# Fitting a nanobody to a mixed polar and nonpolar surface

A surface that mixes small nonpolar side chains with arginines and hydroxyl groups poses a chemical problem: a binder must cover the greasy patches without stranding polar groups that would otherwise be in water. This site, on an MSMEG_0570 family protein from Actinoplanes, offered such a mixture across helices, a loop and nearby strands.

Target (possibly one domain of the protein): MPERYVLARWPHGPQQRIYSPSTVVEDYFTAGQEYAVDEFVNRCREALRIASDRVQAAYGFPCSNAARSLALVERNAARYPAGEVTVEGIEA

Starting nanobody: EVQLVESGGGLVRAGGSLRLSCAASLRDYDFDDIAFGWFRQDPGKEREFVAAIFWTVDWTSYPDSVKGRFTISKDNARNAVYLQMNNLKPEDTAVYYCAVIIGGYDSAKSYFYWGQGTQVTVSS

Computed backbone of the complex, before any changes:
Amino acid sequence: MPERYVLARWPHGPQQRIYSPSTVVEDYFTAGQEYAVDEFVNRCREALRIASDRVQAAYGFPCSNAARSLALVERNAARYPAGEVTVEGIEA
Amino acid sequence: EVQLVESGGGLVRAGGSLRLSCAASLRDYDFDDIAFGWFRQDPGKEREFVAAIFWTVDWTSYPDSVKGRFTISKDNARNAVYLQMNNLKPEDTAVYYCAVIIGGYDSAKSYFYWGQGTQVTVSS
Repeated sequence: MPERYVLARWPHGPQQRIYSPSTVVEDYFTAGQEYAVDEFVNRCREALRIASDRVQAAYGFPCSNAARSLALVERNAARYPAGEVTVEGIEA
Repeated sequence: EVQLVESGGGLVRAGGSLRLSCAASLRDYDFDDIAFGWFRQDPGKEREFVAAIFWTVDWTSYPDSVKGRFTISKDNARNAVYLQMNNLKPEDTAVYYCAVIIGGYDSAKSYFYWGQGTQVTVSS
């Protein structure tokens, strides 16, 4: 399955390279766009769940790395809650 | 080091229920990276995915064959997972294995650790 990485810049914080086992993140984010932190997290949760479900359909069990990506996103959201997350790019 | 101990298996009539338990002993692991699963196996066949729970995000996953009948849950205090199996059918007869699933940070690859298994037998 084609993998993707979302490059997200947290408000007053670091860039995070977010792994996805599916291209579905391209349907949820636009390079250069800013998202409120809560909206960014909600979009990640939705997209990464779909990505994990696709892995289960193809390989017979869900993707632990998609769940790990979401856990890391939620951790950064707790650390940098005020402002907007910028999607700087989506890489293959 | 990972040690997994399953319990709760047994003989039950069709339509009945069982609750499986899996106690994990994990040396110095970050639970944010850990998922638990249940798999089952008939003699001579490959292990079949039954349920998974991803510890930190509370995602659960099931194949269609058990969806709505089986529920996986966790107990953070005991580092344990449970599989509630309701409306059991003879087709659910198998050895059930607890598994710990650890994935690489930037990879789709996963590593599995397995318990010894617990027998579930569903009679008609």

Numbering is sequential along each chain, with no antibody scheme. All structures and effects here were computed from predicted interfaces, not measured.

At the start, the binder's CDR2 lay against the target's helices and G60–C63 loop, CDR1 aspartates paired with target arginines, and CDR3 made backbone hydrogen bonds. Each step was compared with the incumbent, the best design up to then. All replacements were in the binder.

## Step 1: F31→L and F112→Q

With F31→L and F112→Q, computed binding was essentially unchanged, and the incumbent stayed. Neither residue at CDR1 position 31 touched the target consistently. Glutamine at 112, in CDR3, gave up phenylalanine's contact with the target's F61, suggesting that this aromatic pairing was dispensable here.

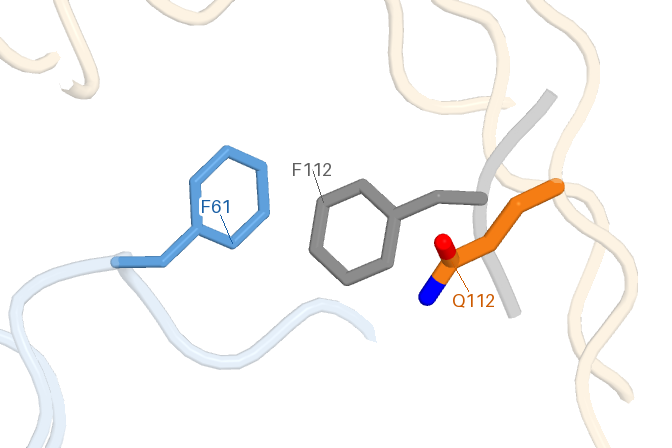
F112→Q beside the target's F61, with the old side chain gray, the new one orange and target residues blue. Here and below, any dashes link polar atoms that lie close in one sampled model; the text counts only contacts that most of the models share.

## Step 2: V57→I and K109→E

V57→I with K109→E ranked about level and was not kept. In CDR2, isoleucine covered the same target residues as valine: A67, L70 and A71. E109 in CDR3 formed a backbone hydrogen bond to the target's N65, which lysine had only grazed, without net benefit.

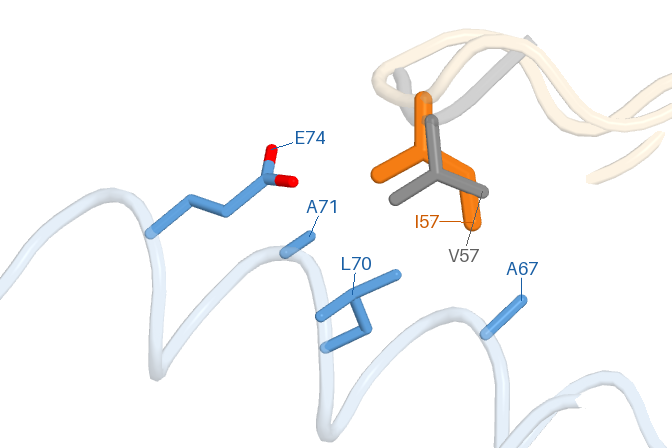
V57→I with the target's A67, L70, A71 and E74.

## Step 3: F54→Y and D106→W

The pair F54→Y and D106→W underperformed in silico and was dropped. F54, in CDR2, had rested on the target's P62, C63, S64 and A67; tyrosine lost C63. In CDR3, tryptophan lost aspartate's faint contact with the target's Y5 and Y19. A poorly accommodated hydroxyl or the bulky indole could have been responsible.

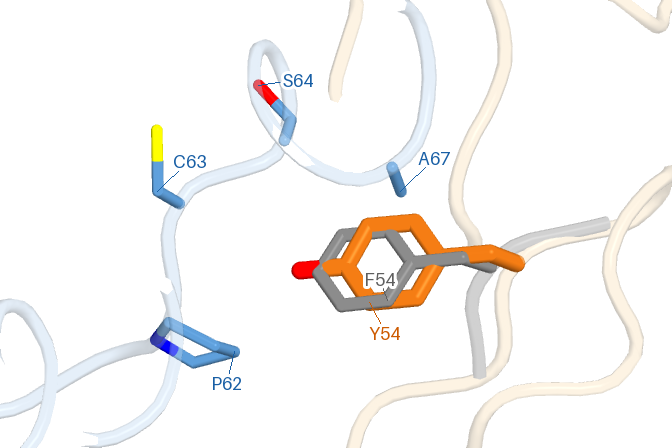
F54→Y with the target's P62, C63, S64 and A67.

## Step 4: F54→L and S61→G

Computed binding fell sharply with F54→L and S61→G, so the incumbent remained. Both original CDR2 residues had touched the target's P62, but the variant could not be placed reliably. Losing a flat ring and loosening the backbone were both plausible causes.

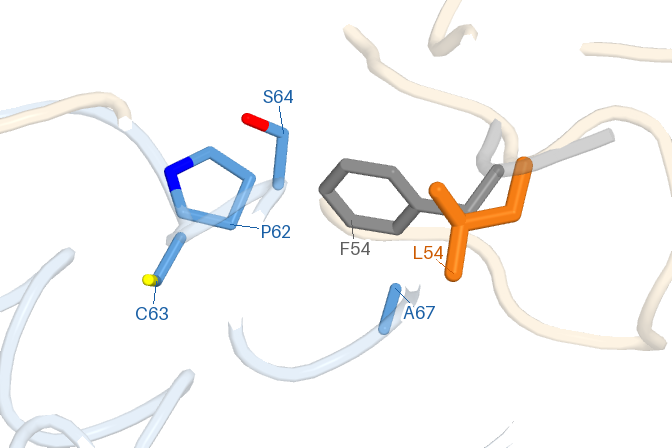
F54→L, overlaid on the earlier design's pose, with the target's P62, C63, S64 and A67.

## Step 5: F54→I and F112→I

F54→I plus F112→I ranked far worse and was discarded. Again, no dependable binding geometry emerged. Since the ring at 112 had been expendable in step 1, suspicion fell on position 54, where a branched side chain may not substitute for an aromatic face.

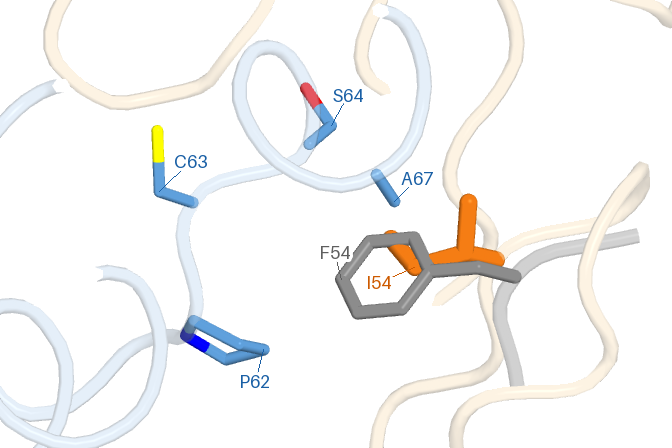
F54→I with the target's P62, C63, S64 and A67.

## Step 6: A35→M and G104→S

A35→M and G104→S raised computed binding, giving a new incumbent. Methionine in CDR1 reached the target's S64, where alanine had made no lasting contact, while position 104 in CDR3 kept its backbone hydrogen bond to the target's N65.

The binder's F54 shifted from the target's P62 and C63 toward R68, its F39 met the target's F61, and its D33 gained a salt bridge to R75. Methionine may have filled a gap, although the replacements were not tested separately.

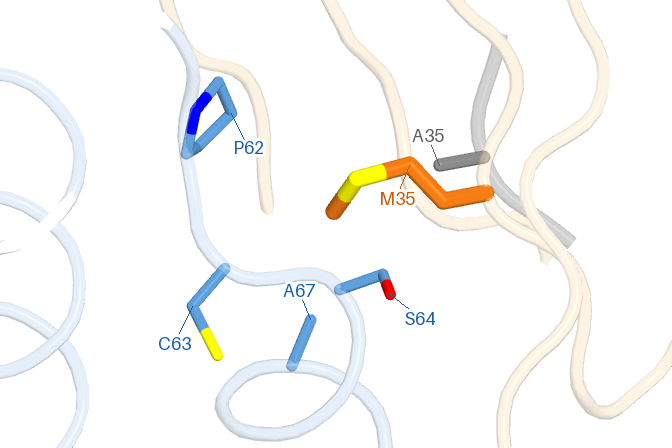
A35→M with the target's P62, C63, S64 and A67.

## Step 7: I34→V and V57→Q

Introducing I34→V and V57→Q lowered computed binding, and neither was retained. CDR1 position 34 remained out of contact. Q57 traded valine's contact with the target's A71 for L70 and a hydrogen bond to E74, while the binder's S61 lost a hydrogen bond to R49. An amide may suit this nonpolar patch poorly, even with a partner available.

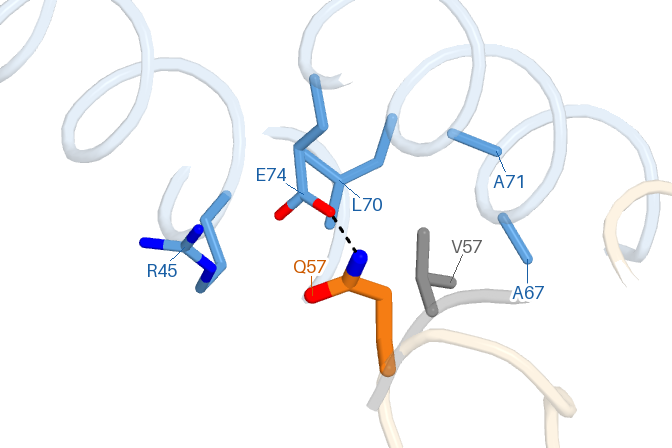
V57→Q with the target's R45, A67, L70, A71 and E74.

## Step 8: V57→I and S110→Q

The variant with V57→I and S110→Q outperformed the incumbent in silico and replaced it. Isoleucine spanned the target's A67, L70 and A71, where valine by then touched only A71. In CDR3, Q110 kept serine's hydrogen bond to the target's S64, added another to its backbone, and lay against C63 and S64. Because V57→I had brought no evident gain in step 2, glutamine's reach was an attractive but unproven explanation.

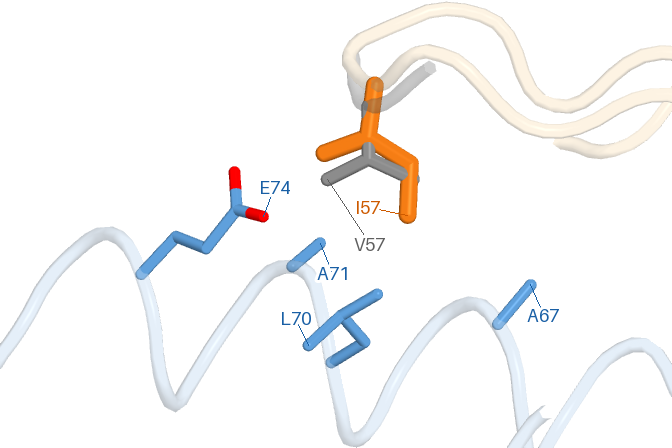
V57→I with the target's A67, L70, A71 and E74.

## Step 9: D32→E, F54→G and I57→N

Together, D32→E, F54→G and I57→N ranked far worse and were rejected. Glycine abandoned the target's A67, R68 and A71, and asparagine exchanged isoleucine's nonpolar contacts for a hydrogen bond to the A67 backbone. In CDR1, E32 formed a salt bridge with the target's R75 as D33 lost its own. Uncovering the helix face probably did most of the damage.

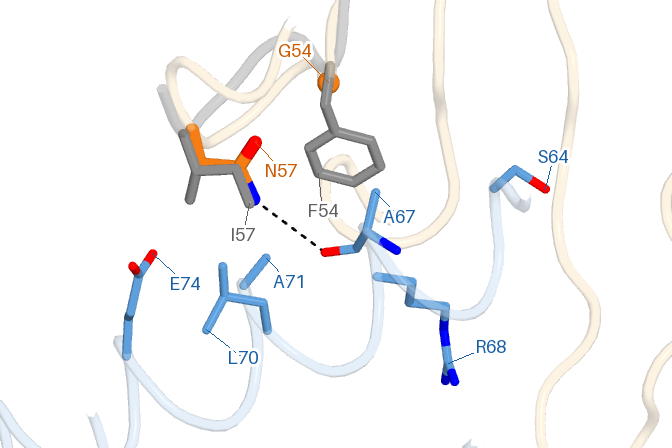
I57→N and F54→G with the target's S64, A67, R68, L70, A71 and E74.

## Step 10: I57→F and T60→F

Computed binding went down with I57→F and T60→F, leaving the incumbent in place. F57 touched the same target residues as isoleucine, and CDR2 position 60 kept its backbone hydrogen bond to the target's R49. The neighboring S61 lost its bond to R49, however, hinting that the added bulk disturbed the fit.

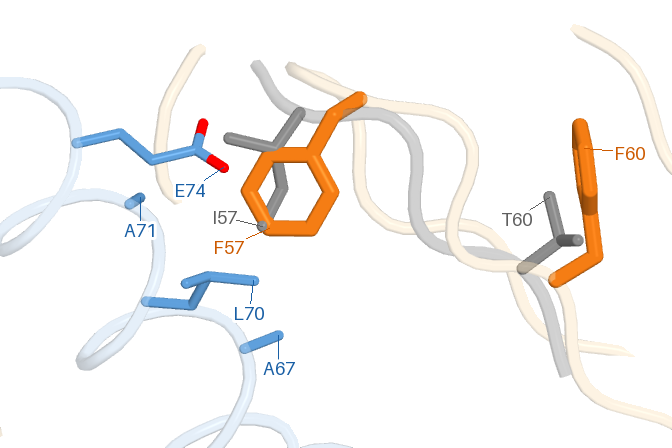
I57→F and T60→F with the target's A67, L70, A71 and E74.

## Step 11: I57→V and Q110→Y

I57→V with Q110→Y underperformed badly in silico and was set aside. Valine lost the target's A67. Tyrosine still touched the target's S64, but lost C63 and both of glutamine's hydrogen bonds. Since earlier incumbents had carried valine, the likelier problem was a rigid ring where a flexible amide had fitted.

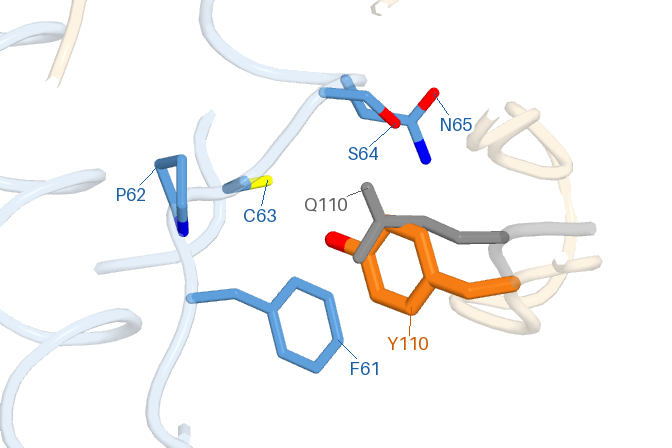
Q110→Y with the target's F61, P62, C63, S64 and N65.

## Step 12: D32→E and D33→E

D32→E and D33→E left computed binding about the same and were not adopted. E32 replaced a backbone hydrogen bond to the target's R75 with a salt bridge, while position 33 switched its salt bridge from R75 to R68. The flexible arginines apparently accommodated either length of acid.

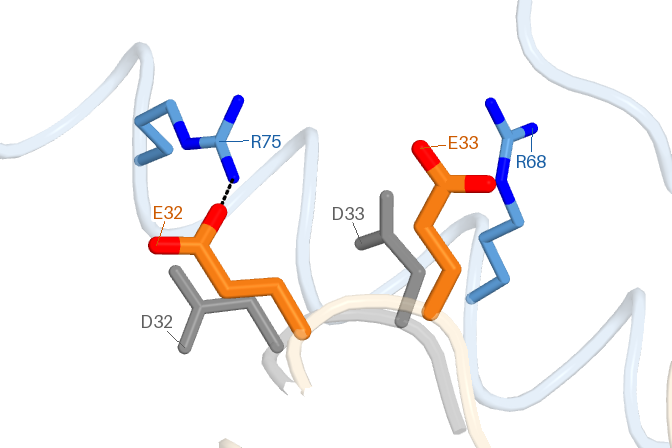
D33→E and D32→E with the target's R68 and R75.

## Step 13: D28→G, T56→G and S104→D

The combination of D28→G, T56→G and S104→D ranked better and became the incumbent. Direct contacts did not explain why. CDR1 position 28 stayed clear of the target, CDR2 position 56 lost marginal contact with its A71 and R75, and position 104 still only brushed its N65. Elsewhere, the binder's M35 reached P62 and its Y105 engaged Y19, so the loops may have settled differently.

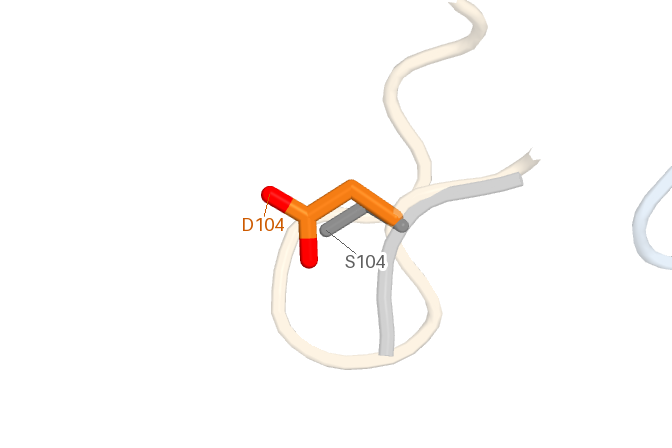
S104→D, with no target residue near enough to be drawn.

## Step 14: M35→Q and W59→N

M35→Q and W59→N sent computed binding steeply down, and both were dropped. Tryptophan in CDR2 had spanned the target's L48, R49, S52, A66, A67 and L70, whereas asparagine merely skimmed A67. The binder's T60 and S61 lost their hydrogen bonds to R49, and Q35 lost methionine's contact with P62. The broad indole seemed the larger loss.

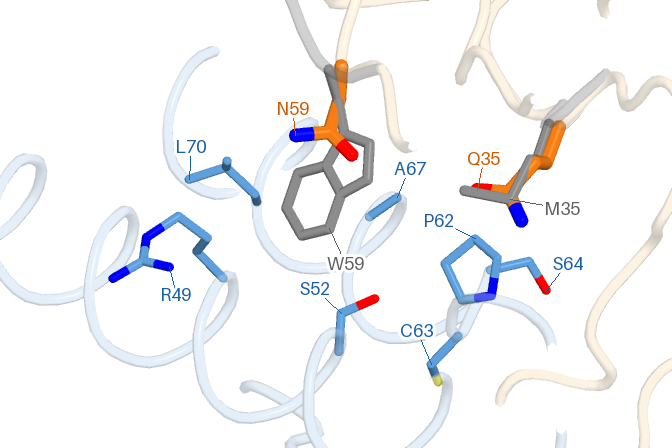
W59→N and M35→Q with the target's R49, S52, P62, C63, S64, A67 and L70.

## Step 15: G103→T and F112→V

The design carrying G103→T and F112→V ranked worse and went no further. In CDR3, threonine turned glycine's glancing contacts into closer ones with the target's S64 and N65, hydrogen-bonding to N65 and R68. V112 lost the target's F61. That loss had been tolerated in step 1, so the contacts offered no clear explanation.

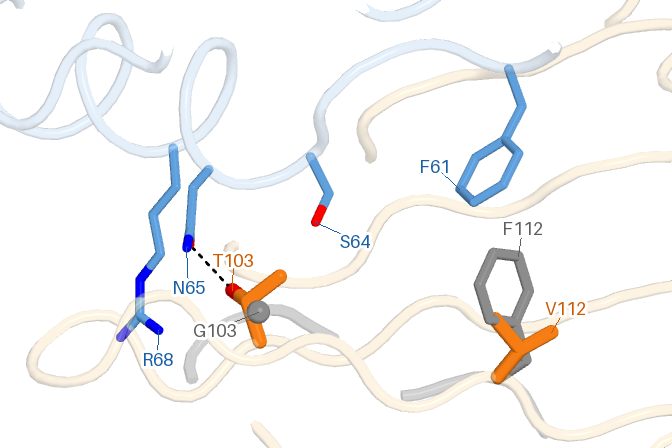
G103→T and F112→V with the target's F61, S64, N65 and R68.

## Step 16: I101→L, D104→G and Y105→G

Computed binding held roughly steady with I101→L, D104→G and Y105→G, and the incumbent stood. CDR3 positions 101 and 104 remained peripheral. Y105 had lain against the target's Y19, N65 and R68, hydrogen-bonding to S69 and the Y19 backbone; glycine kept only a trace of contact with N65. New bonding from the binder's Q110 to the P62 backbone may have compensated, or tyrosine contributed less than its contacts implied.

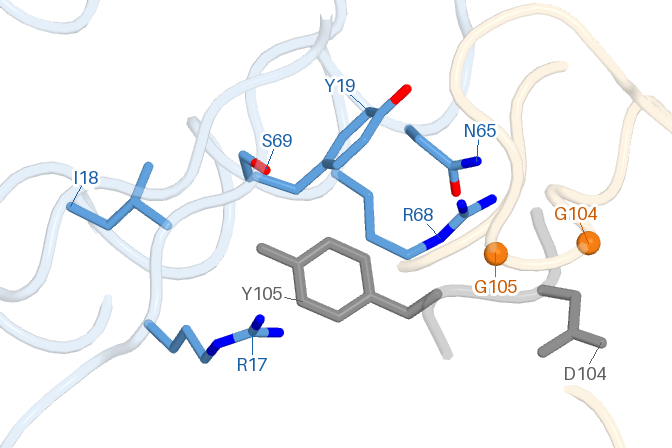
Y105→G and D104→G with the target's R17, I18, Y19, N65, R68 and S69.

## Step 17: F54→I and S61→R

With F54→I and S61→R, the design ranked far worse and was not kept. Isoleucine retained the target's A67 but lost R68 and A71. Arginine gained a salt bridge to the target's D53 at the expense of serine's hydrogen bond to R49, and the binder's W59 lost L48. Every variant lacking F54 had fared worse, though each also carried another replacement.

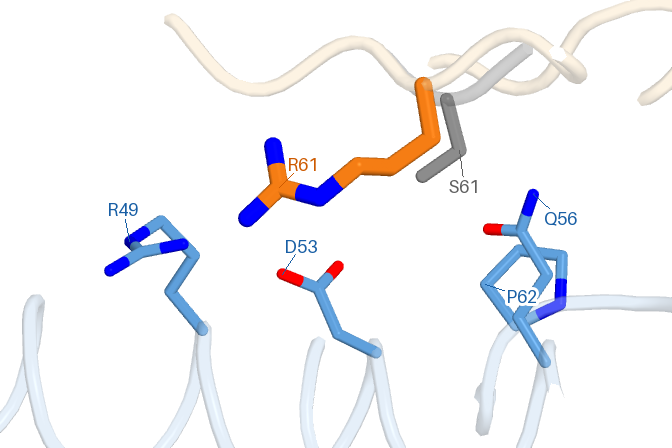
S61→R with the target's R49, D53, Q56 and P62.

## The final design

The best design came from step 13 and carried D28→G, A35→M, T56→G, V57→I, G104→D and S110→Q. It ranked far better than the start, with a confidently predicted interface.

Final sequence: EVQLVESGGGLVRAGGSLRLSCAASLRGYDFDDIMFGWFRQDPGKEREFVAAIFWGIDWTSYPDSVKGRFTISKDNARNAVYLQMNNLKPEDTAVYYCAVIIGDYDSAKQYFYWGQGTQVTVSS

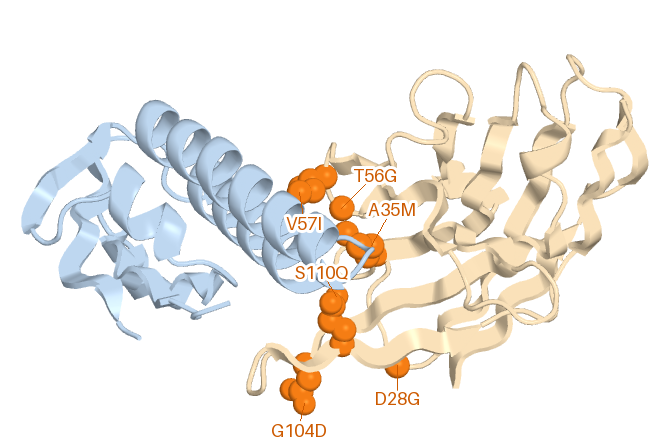
The final complex, with the target pale blue, the binder pale orange and side chains that differ from the start as orange spheres.

## What this target wants

The predictions favored a nonpolar CDR2 core on the target's helices: phenylalanine at binder position 54, tryptophan at 59, and a branched aliphatic residue such as isoleucine at 57. Around the target's P62 and S64, they favored methionine at 35 and a hydrogen-bonding glutamine at 110.

At the edges, the favored designs kept a small serine at 61 beside the target's R49, and acids of either length at 32 and 33 near its R68 and R75. The binder's Y105 and F112 appeared more negotiable.

The predictions argued against replacing F54 or W59, putting an amide at 57, and adding large side chains at 57, 60, 61 or 110, with the caveat that these changes came in combinations. New hydrogen bonds and salt bridges did not rescue variants that gave up nonpolar coverage of the helices.